# Nanobody swaps against HmoA

The target is heme-degrading monooxygenase HmoA from Cellvibrionaceae.

Target sequence: MIHVLIERHIGTDLESTYEAMARSTLQGAYQAAGFINGETFYDMNNHRHHYVLSKWRTLSDWQRWFHSDQRREMIGQLSAVLDGPEKITLLEN

Starting nanobody, numbered sequentially: QLQLVESGGGLVQAGGSMRLSCAASRNTVNYVVGWHRQAPGKQRELVAKIFPESPYYADSVKGRFTISRDNTKNTVYLQMNSLKVEDTAVYYCAAFSSETNRWYWGQGTQVTVSS

Folding the sequences together gives this model.
């Protein structure tokens, strides 16, 4: 079992567009094999700094989703509203 | 349906300046408009973007490049100063519509920085 922490910096005036797109991306992950759950957070001091924390059965399940054409297309669209690339941290207990 | 045409590329010596223009077929105020570049053997990367008037710059170009928008001409500019050899790439204008979730791309303009 692993956790995946994703950090994103949202572009100015793009918060509402980001929220809709990020919701769609997370809904895609719910359908992926090995996905367990996910939760989103904002930095209390900067609502343009967003976090996604998800739980996966195995690293291989996460990697299959991460490298999928579906995720790549969704992230390509999402990148338009981000200030820089997302940062991904893989965590295990 | 949005068409983007880049211009202003060419050969320039290191330390020099160049301005790229991206002419759009219609008003782009509601688009995220930006410049991306692709050097030989590398992946395309974001250089700068603007929406509607708020710019963002990649760390590698901060302080050297300036993006601006002239809505009366449907044109977005990239002013590139203090050019380095590593800035050599094909520069693409791109626009993203949140209404259609579509990217629109220009054909690119070559920028070559010689030492």
């Amino acid at each position: 079992m692993i956790h995946v922490l994703i950090e994103r910096h949202i572009g100015t005036d793009l918060e509402s567009t980001y929220e809709a797109m990020a919701r769609s991306t997370l809904q895609g992950a719910y359908q992926a094999a090995g996905f367990i759950n996910g939760e989103t957070f904002y930095d209390m001091n900067n609502h343009r700094h967003h976090y996604v924390l998800s739980k996966w059965r195995t690293l291989s399940d996460w990697q299959r989703w991460f490298h999928s054409d579906q995720r790549r297309e969704m992230i390509g669209q999402l990148s338009a509203v981000l200030d820089g690339p997302e940062k991904i941290t893989l965590l295990e207990n | 349906q949005l068409q983007l045409v880049e211009s202003g590329g060419g050969l320039v010596q290191a330390g020099g300046s160049m301005r790229l223009s991206c002419a759009a077929s219609r008003n782009t105020v509601n688009y995220v408009v930006g410049w991306h570049r692709q050097a030989p053997g590398k992946q395309r990367e974001l250089v700068a973007k603007i929406f509607p008037e708020s710019p963002y710059y990649a760390d590698s170009v901060k302080g050297r490049f300036t993006i601006s928008r002239d809505n009366t001409k449907n044109t977005v500019y990239l002013q590139m100063n203090s050019l380095k050899v590593e800035d050599t790439a094909v520069y693409y204008c791109a626009a993203f519509s949140s209404e259609t979730n579509r990217w629109y791309w220009g054909q690119g303009t070559q920028v070559t920085v010689s030492s």

All structures and binding effects here are computed, and none is measured.

## Trial 1

The nanobody swaps are p.Phe96Gly + p.Trp103Val. Predicted verdict: a large loss. In the starting design, CDR3's Phe96 sits against target Met21, Gln77 and Ala80, while its Trp103 touches Ala80 and hydrogen-bonds to the target's Gly76 backbone. Removing both rings probably strips away much of the buried surface, and no reliable pose remains. The start stays the reference, the best design so far and the base for the next trial.

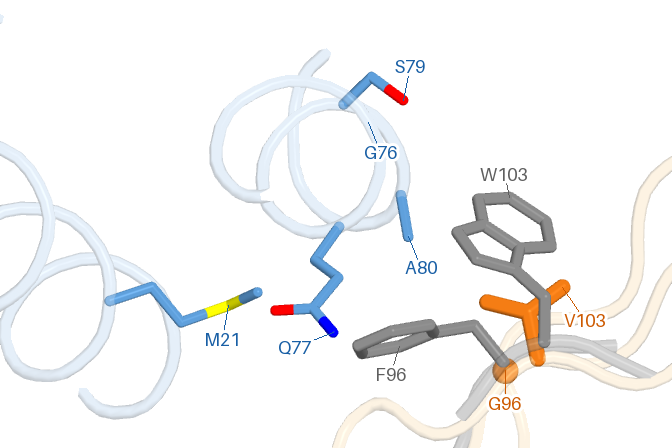
Swaps p.Phe96Gly + p.Trp103Val on the reference pose, with old side chains gray, new ones orange, and target Met21, Gly76, Gln77 and Ala80 blue. Each close-up shows one of several predicted models, with close polar atoms joined by dashes; only those that persist from model to model count as bonds in the text.

## Trial 2

All told, the p.Phe51Gln + p.Phe96Arg + p.Ser98Asp variant is predicted to bind far more weakly. CDR2's Phe51 normally covers target Asp13 and Leu14, and CDR3's Ser98 meets target Thr17. Polar and charged groups may be costly to bury here, though the variant's placement is too uncertain to tell.

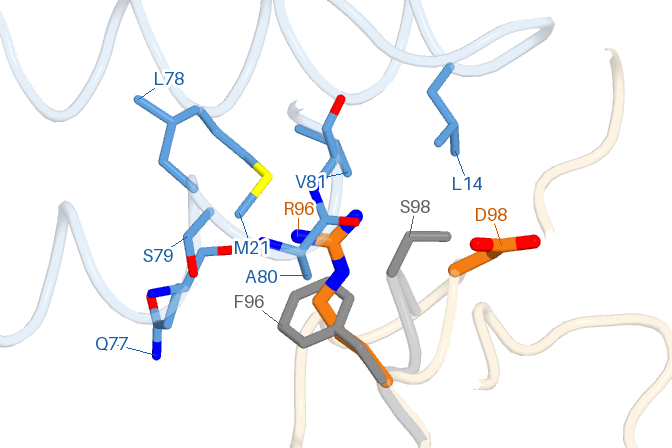
Swaps p.Phe96Arg + p.Ser98Asp on the reference pose, near target Leu14, Met21 and Ala80.

## Trial 3

Against the target, p.Lys49Asn + p.Phe96Val makes for a much worse predicted binder. CDR2's Lys49 hydrogen-bonds to the target backbone at Ala80 and Leu82 and forms a salt bridge with Asp83. The variant has no dependable pose, perhaps because neutral asparagine cannot reach those partners and valine underfills the ring's space.

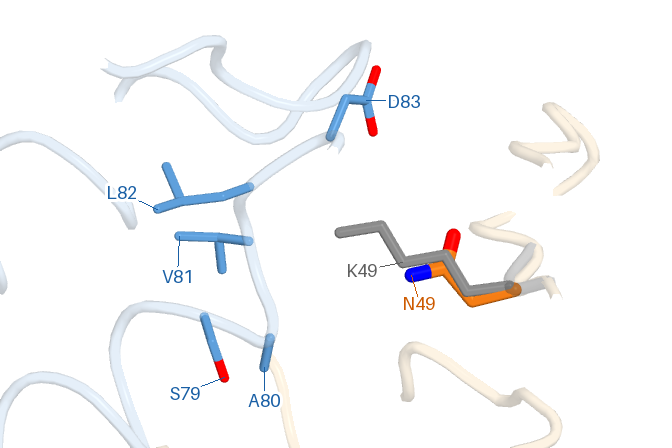
Swap p.Lys49Asn on the reference pose, near target Ala80, Leu82 and Asp83.

## Trial 4

The prediction for p.Phe51Leu + p.Tyr56Asn + p.Ser98Gln: strongly affinity-reducing. CDR2's Tyr56 lies along target loop residues Asp83 and Gly84, hydrogen-bonding to the latter's backbone. Losing two CDR2 rings could explain why no clear complex emerges, but the three effects cannot be separated.

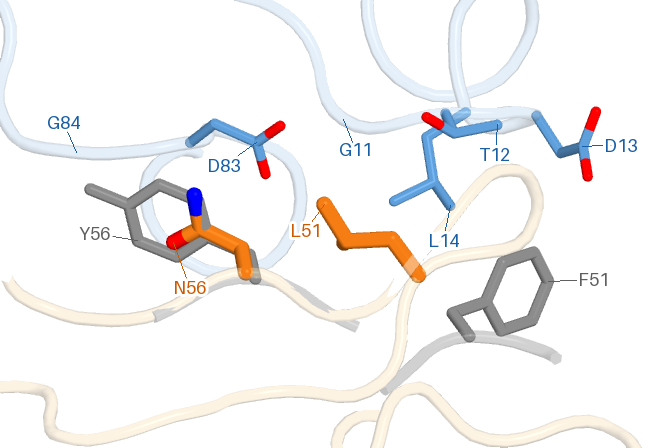
Swaps p.Phe51Leu + p.Tyr56Asn on the reference pose, near target Asp13, Leu14, Asp83 and Gly84.

## Trial 5

Next is p.Trp103His. Computed verdict: a large loss. Histidine can also donate a hydrogen bond, yet the pose becomes uncertain. Its smaller ring may be unable to reach target Gly76 while covering Ala80, as tryptophan does.

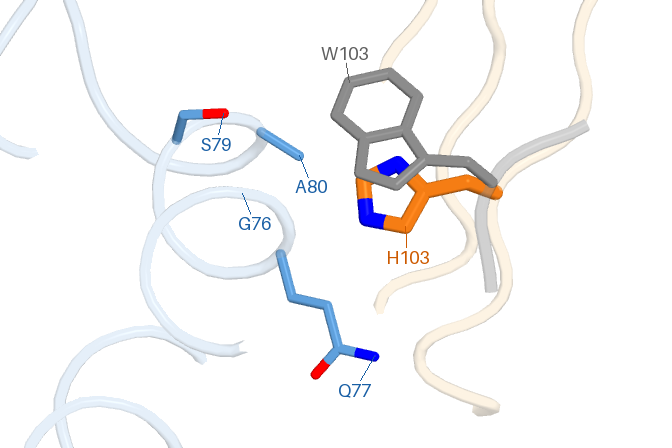
Swap p.Trp103His beside target Gly76 and Ala80.

## Trial 6

Overall, the p.Ser54Arg + p.Ser98Gly variant is expected to bind far more weakly. CDR2's Ser54 rests against target Thr12, and binder Ser98 against target Thr17. Arginine may fit poorly and glycine may loosen CDR3, but there is no trustworthy pose to check either idea.

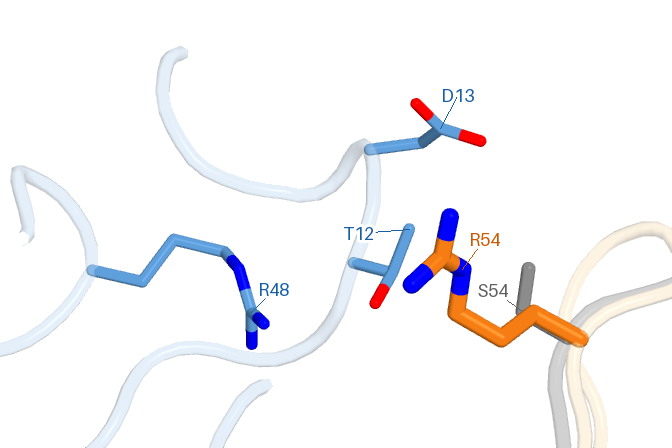
Swap p.Ser54Arg on the reference pose, near target Thr12, Asp13 and Arg48.

## Trial 7

On its own, p.Phe51Asn makes for a much worse modelled binder. A small amide replaces the ring over target Asp13 and Leu14, and the nanobody no longer docks convincingly. This loop seems to need a broad, largely nonpolar partner.

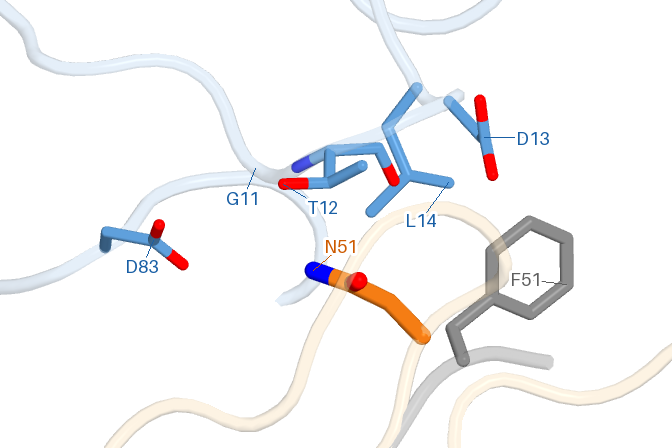
Swap p.Phe51Asn on the reference pose, near target Asp13 and Leu14.

## Trial 8

The computed effect of p.Phe51Val + p.Phe96Thr + p.Trp103Met: sharply affinity-reducing. The binder gives up rings facing target Leu14, Met21 and Ala80, and its placement becomes unclear. The smaller replacements probably leave gaps against both the loop and the helices.

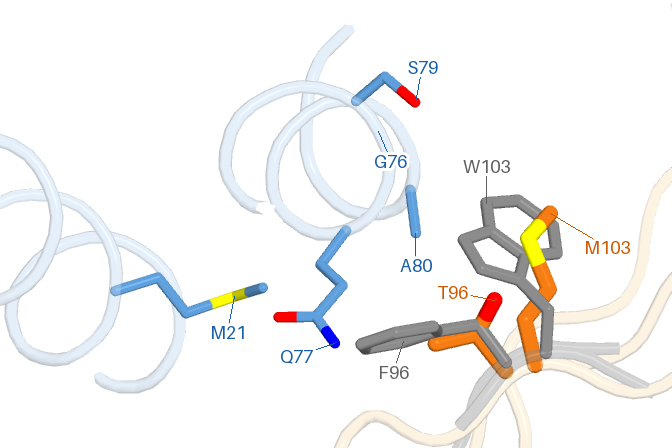
Swaps p.Phe96Thr + p.Trp103Met on the reference pose, near target Met21, Gly76 and Ala80.

## Trial 9

Here the swaps are p.Lys49Trp + p.Trp103Met. Predicted verdict: a large loss. Both original side chains donate hydrogen bonds to the target backbone. Tryptophan lacks lysine's charged tip and methionine's side chain has no donor, which may be why no credible pose results.

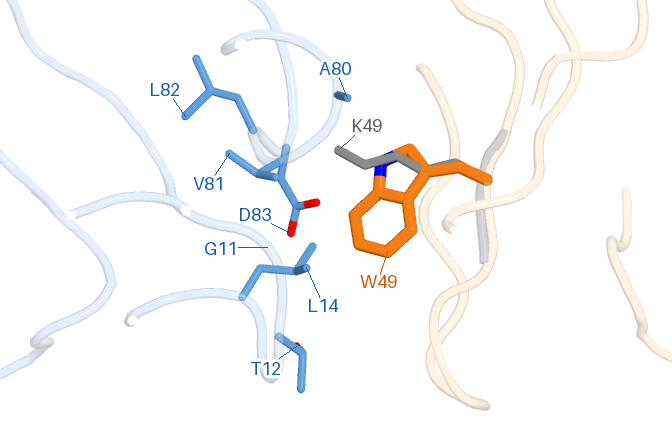
Swap p.Lys49Trp on the reference pose, near target Ala80, Leu82 and Asp83.

## Trial 10

All told, the p.Phe96Leu + p.Trp103Phe variant is predicted to bind more weakly. Binder Leu96 keeps target Met21 and Ala80 but loses Gln77. Binder Phe103 touches that glutamine, giving up the hydrogen bond to target Gly76 and the contact with Ala80.

Elsewhere, binder Phe51 leaves target Asp13, binder Ser54 leaves target Thr12, and binder Asn101 loses its backbone hydrogen bond to target Gln77. Even conservative swaps appear to shift the wider interface.

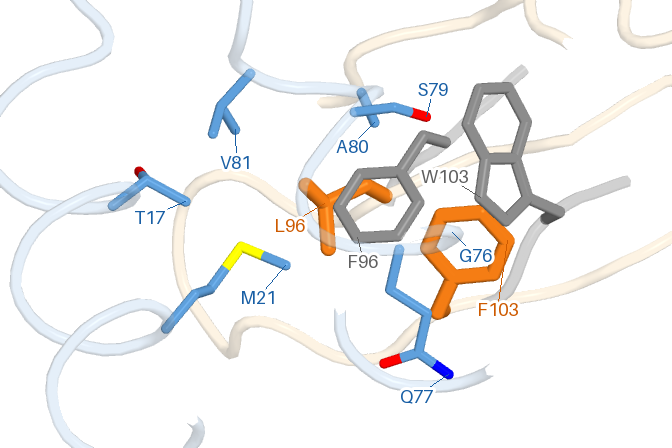
Swaps p.Phe96Leu + p.Trp103Phe beside target Met21, Gly76, Gln77 and Ala80.

## Trial 11

Against the target, p.Phe51Val + p.Ser98His makes for a far poorer predicted binder. The pose is unresolved. Valine probably covers target Asp13 and Leu14 less well than phenylalanine, while histidine's effect near target Thr17 is unknown.

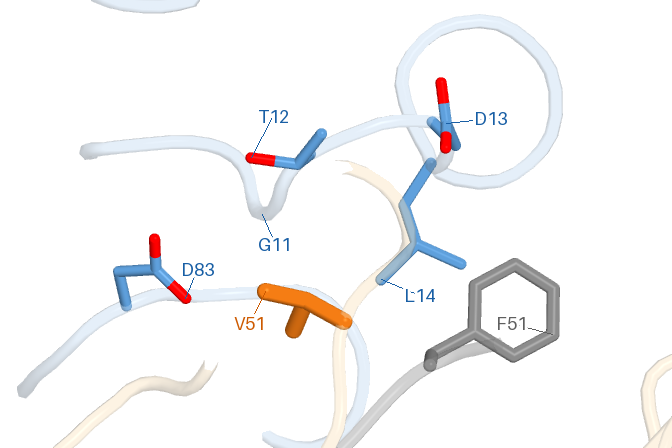
Swap p.Phe51Val on the reference pose, near target Asp13 and Leu14.

## Trial 12

The prediction for p.Ser54Gly: strongly affinity-reducing. Serine's modest contact with target Thr12 hardly explains the loss of a reliable pose. Glycine's flexibility may unsettle CDR2.

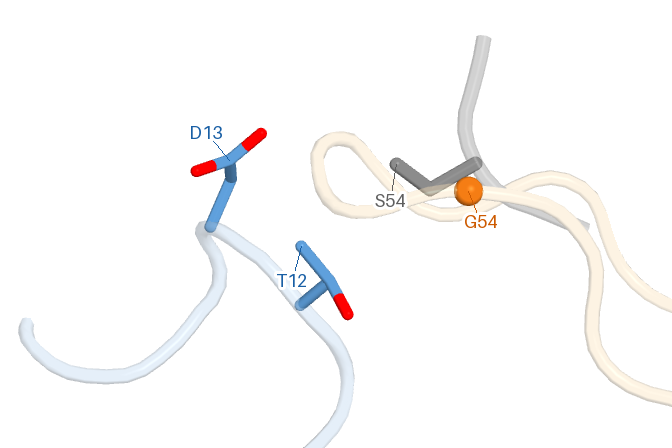
Swap p.Ser54Gly on the reference pose, near target Thr12 and Asp13.

## Trial 13

Next is p.Val32Met + p.Phe51Val. Modelled verdict: a large loss. CDR1's Val32 and CDR2's Phe51 both touch target Leu14. Lengthening one apparently fails to make up for shrinking the other, and no convincing complex forms.

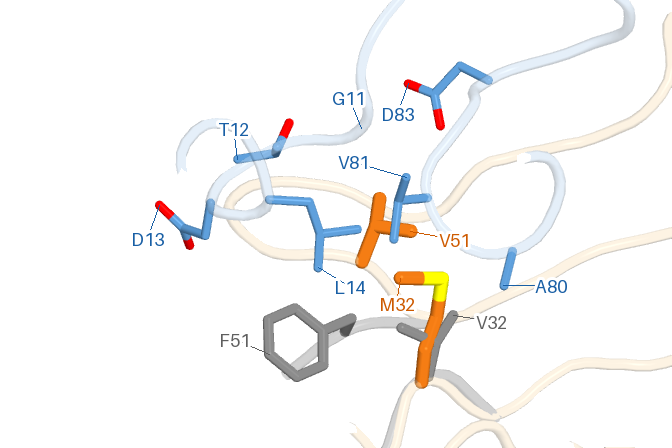
Swaps p.Val32Met + p.Phe51Val on the reference pose, near target Asp13 and Leu14.

## Trial 14

Taken together, p.Phe51Met + p.Ser54Lys is expected to bind far more weakly. The original residues cover the target loop from Thr12 to Leu14, whereas the variant cannot be placed with confidence. Flexible methionine may be a poor substitute for a flat ring, though lysine could also contribute.

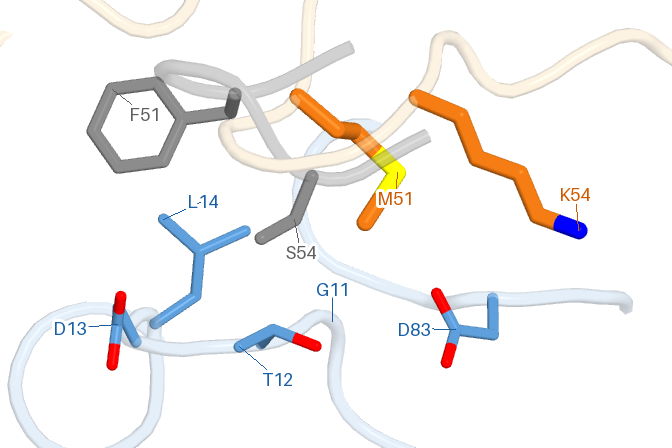
Swaps p.Phe51Met + p.Ser54Lys beside target Thr12, Asp13 and Leu14.

## Trial 15

Against the target, p.Ser98Asn + p.Asn101Tyr makes for a better predicted binder. In CDR3, Asn98 keeps serine's contact with target Thr17. Binder Tyr101 retains the backbone hydrogen bond to target Gln77 and adds packing against helical Thr17 and Met21. That extra coverage plausibly helps, although neither swap is tested alone.

Meanwhile, binder Lys49 trades its salt bridge with target Asp83 for a hydrogen bond to the Ser79 backbone. This variant becomes the reference.

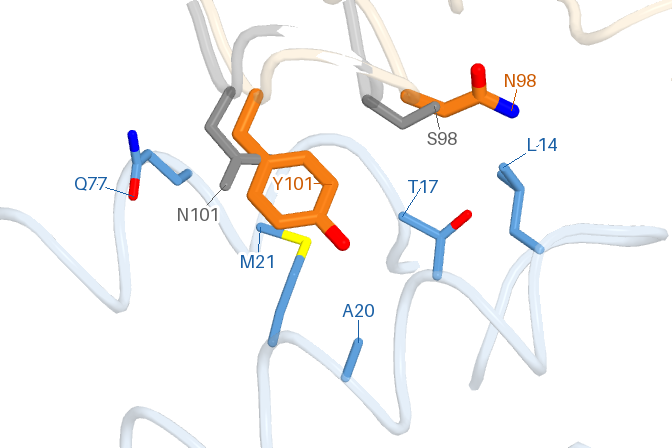
Swaps p.Ser98Asn + p.Asn101Tyr beside target Thr17, Met21 and Gln77.

## Trial 16

The computed effect of p.Asn98Tyr: affinity-reducing. Tyrosine meets target Thr17 as asparagine does, so its bulk gains no new partner. Binder Lys49 switches back from target Ser79 to the Asp83 salt bridge. These contacts do not clearly explain the decline, and the reference keeps Asn98.

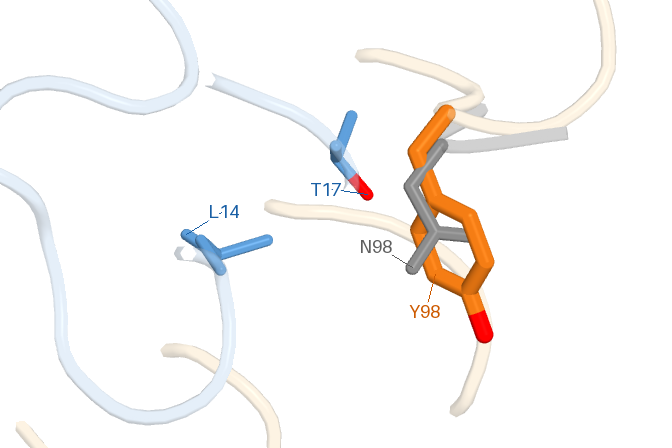
Swap p.Asn98Tyr beside target Leu14 and Thr17.

## Trial 17

Here the swap is p.Pro52Arg. Predicted verdict: a gain. CDR2's Pro52 only grazes target Asp13, and arginine makes no lasting contact, so direct contacts offer no explanation. Longer-range attraction to that aspartate, or release of proline's backbone constraint, may help. Arg52 joins the reference.

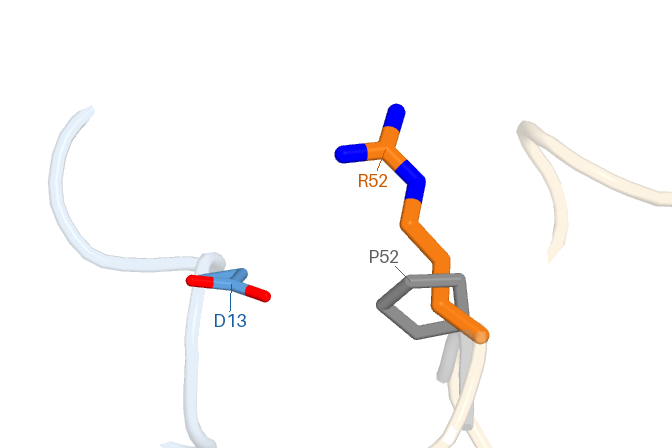
Swap p.Pro52Arg beside target Asp13.

## Trial 18

All told, the p.Tyr56Arg + p.Phe96Tyr + p.Asn98Met variant is predicted to bind far more weakly. It removes the ring against target Asp83 and Gly84, adds a hydroxyl near nonpolar target Met21 and Ala80, and replaces an asparagine that just brushes target Leu14 and Thr17. Any of these could underlie the uncertain pose. The reference stands.

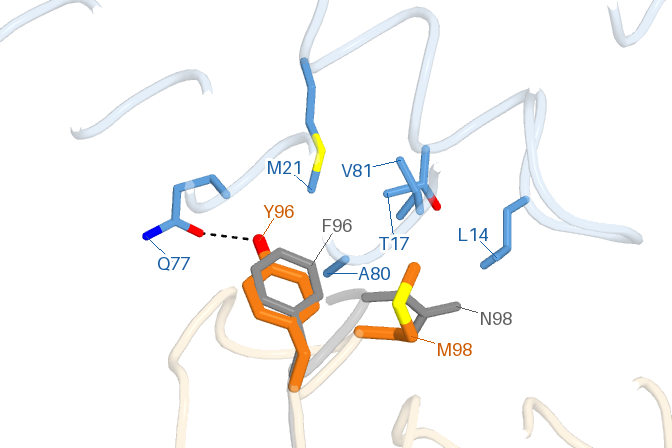
Swaps p.Phe96Tyr + p.Asn98Met beside target Leu14, Thr17, Met21 and Ala80.

## Trial 19

Against the target, p.Phe51Tyr + p.Ser54Tyr + p.Asn98Val makes for a better modelled binder. Binder Tyr51 preserves the ring over target Asp13 and Leu14, binder Tyr54 extends coverage from target Thr12 to Asp13, and binder Val98 only skims target Leu14 and Thr17.

Binder Arg52 now lies against target Asp13 and forms a salt bridge with it, while binder Tyr101 loses target Thr17. A closer fit around the aspartate may explain the gain, though no single swap can take the credit. All three are kept.

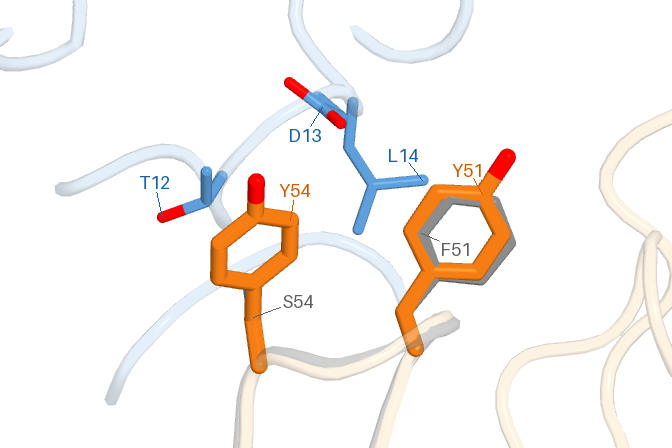
Swaps p.Phe51Tyr + p.Ser54Tyr beside target Thr12, Asp13 and Leu14.

## What the predictions favor

The best design is the trial 19 variant, predicted to bind far better than the start. It differs from the start by p.Phe51Tyr + p.Pro52Arg + p.Ser54Tyr + p.Ser98Val + p.Asn101Tyr, and its interface is confidently modelled.

Final nanobody: QLQLVESGGGLVQAGGSMRLSCAASRNTVNYVVGWHRQAPGKQRELVAKIYREYPYYADSVKGRFTISRDNTKNTVYLQMNSLKVEDTAVYYCAAFSVETYRWYWGQGTQVTVSS

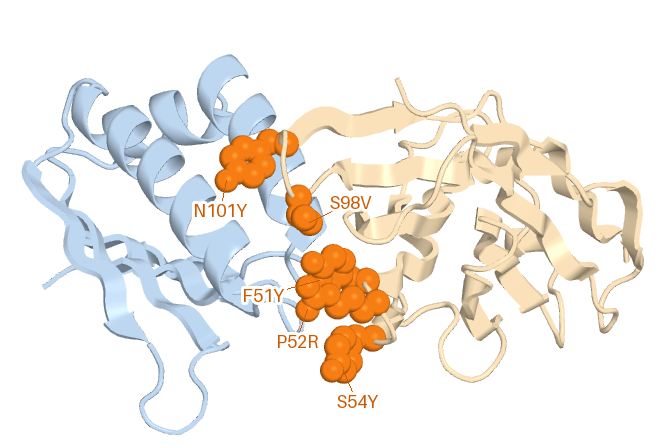
The whole final complex, with the target pale blue, the binder pale orange and side chains that differ from the start as orange spheres.

Against the target's helices, the predictions favor three CDR3 rings: Phe96 on target Met21, Gln77, Ala80 and Val81, Tyr101 on target Met21, and Trp103 spanning target Ala80 and the Gly76 backbone.

At the target loop from Thr12 to Leu14, they favor an aromatic at binder position 51, positively charged Arg52 near target Asp13, and Tyr54 alongside, with nonpolar Val32 retained against target Leu14. The best design also keeps two hydrogen-bond donors, Lys49 for the target backbone at Ser79, Ala80 and Leu82, and Tyr56 for target Gly84, although neither is varied alone.

The predictions argue against shrinking the binder's rings at 51 or 103, placing glycine at 54, or placing tyrosine at 98, where the better designs carry compact residues. Every combination that replaces Phe96 also fares worse, so that ring is best left in place.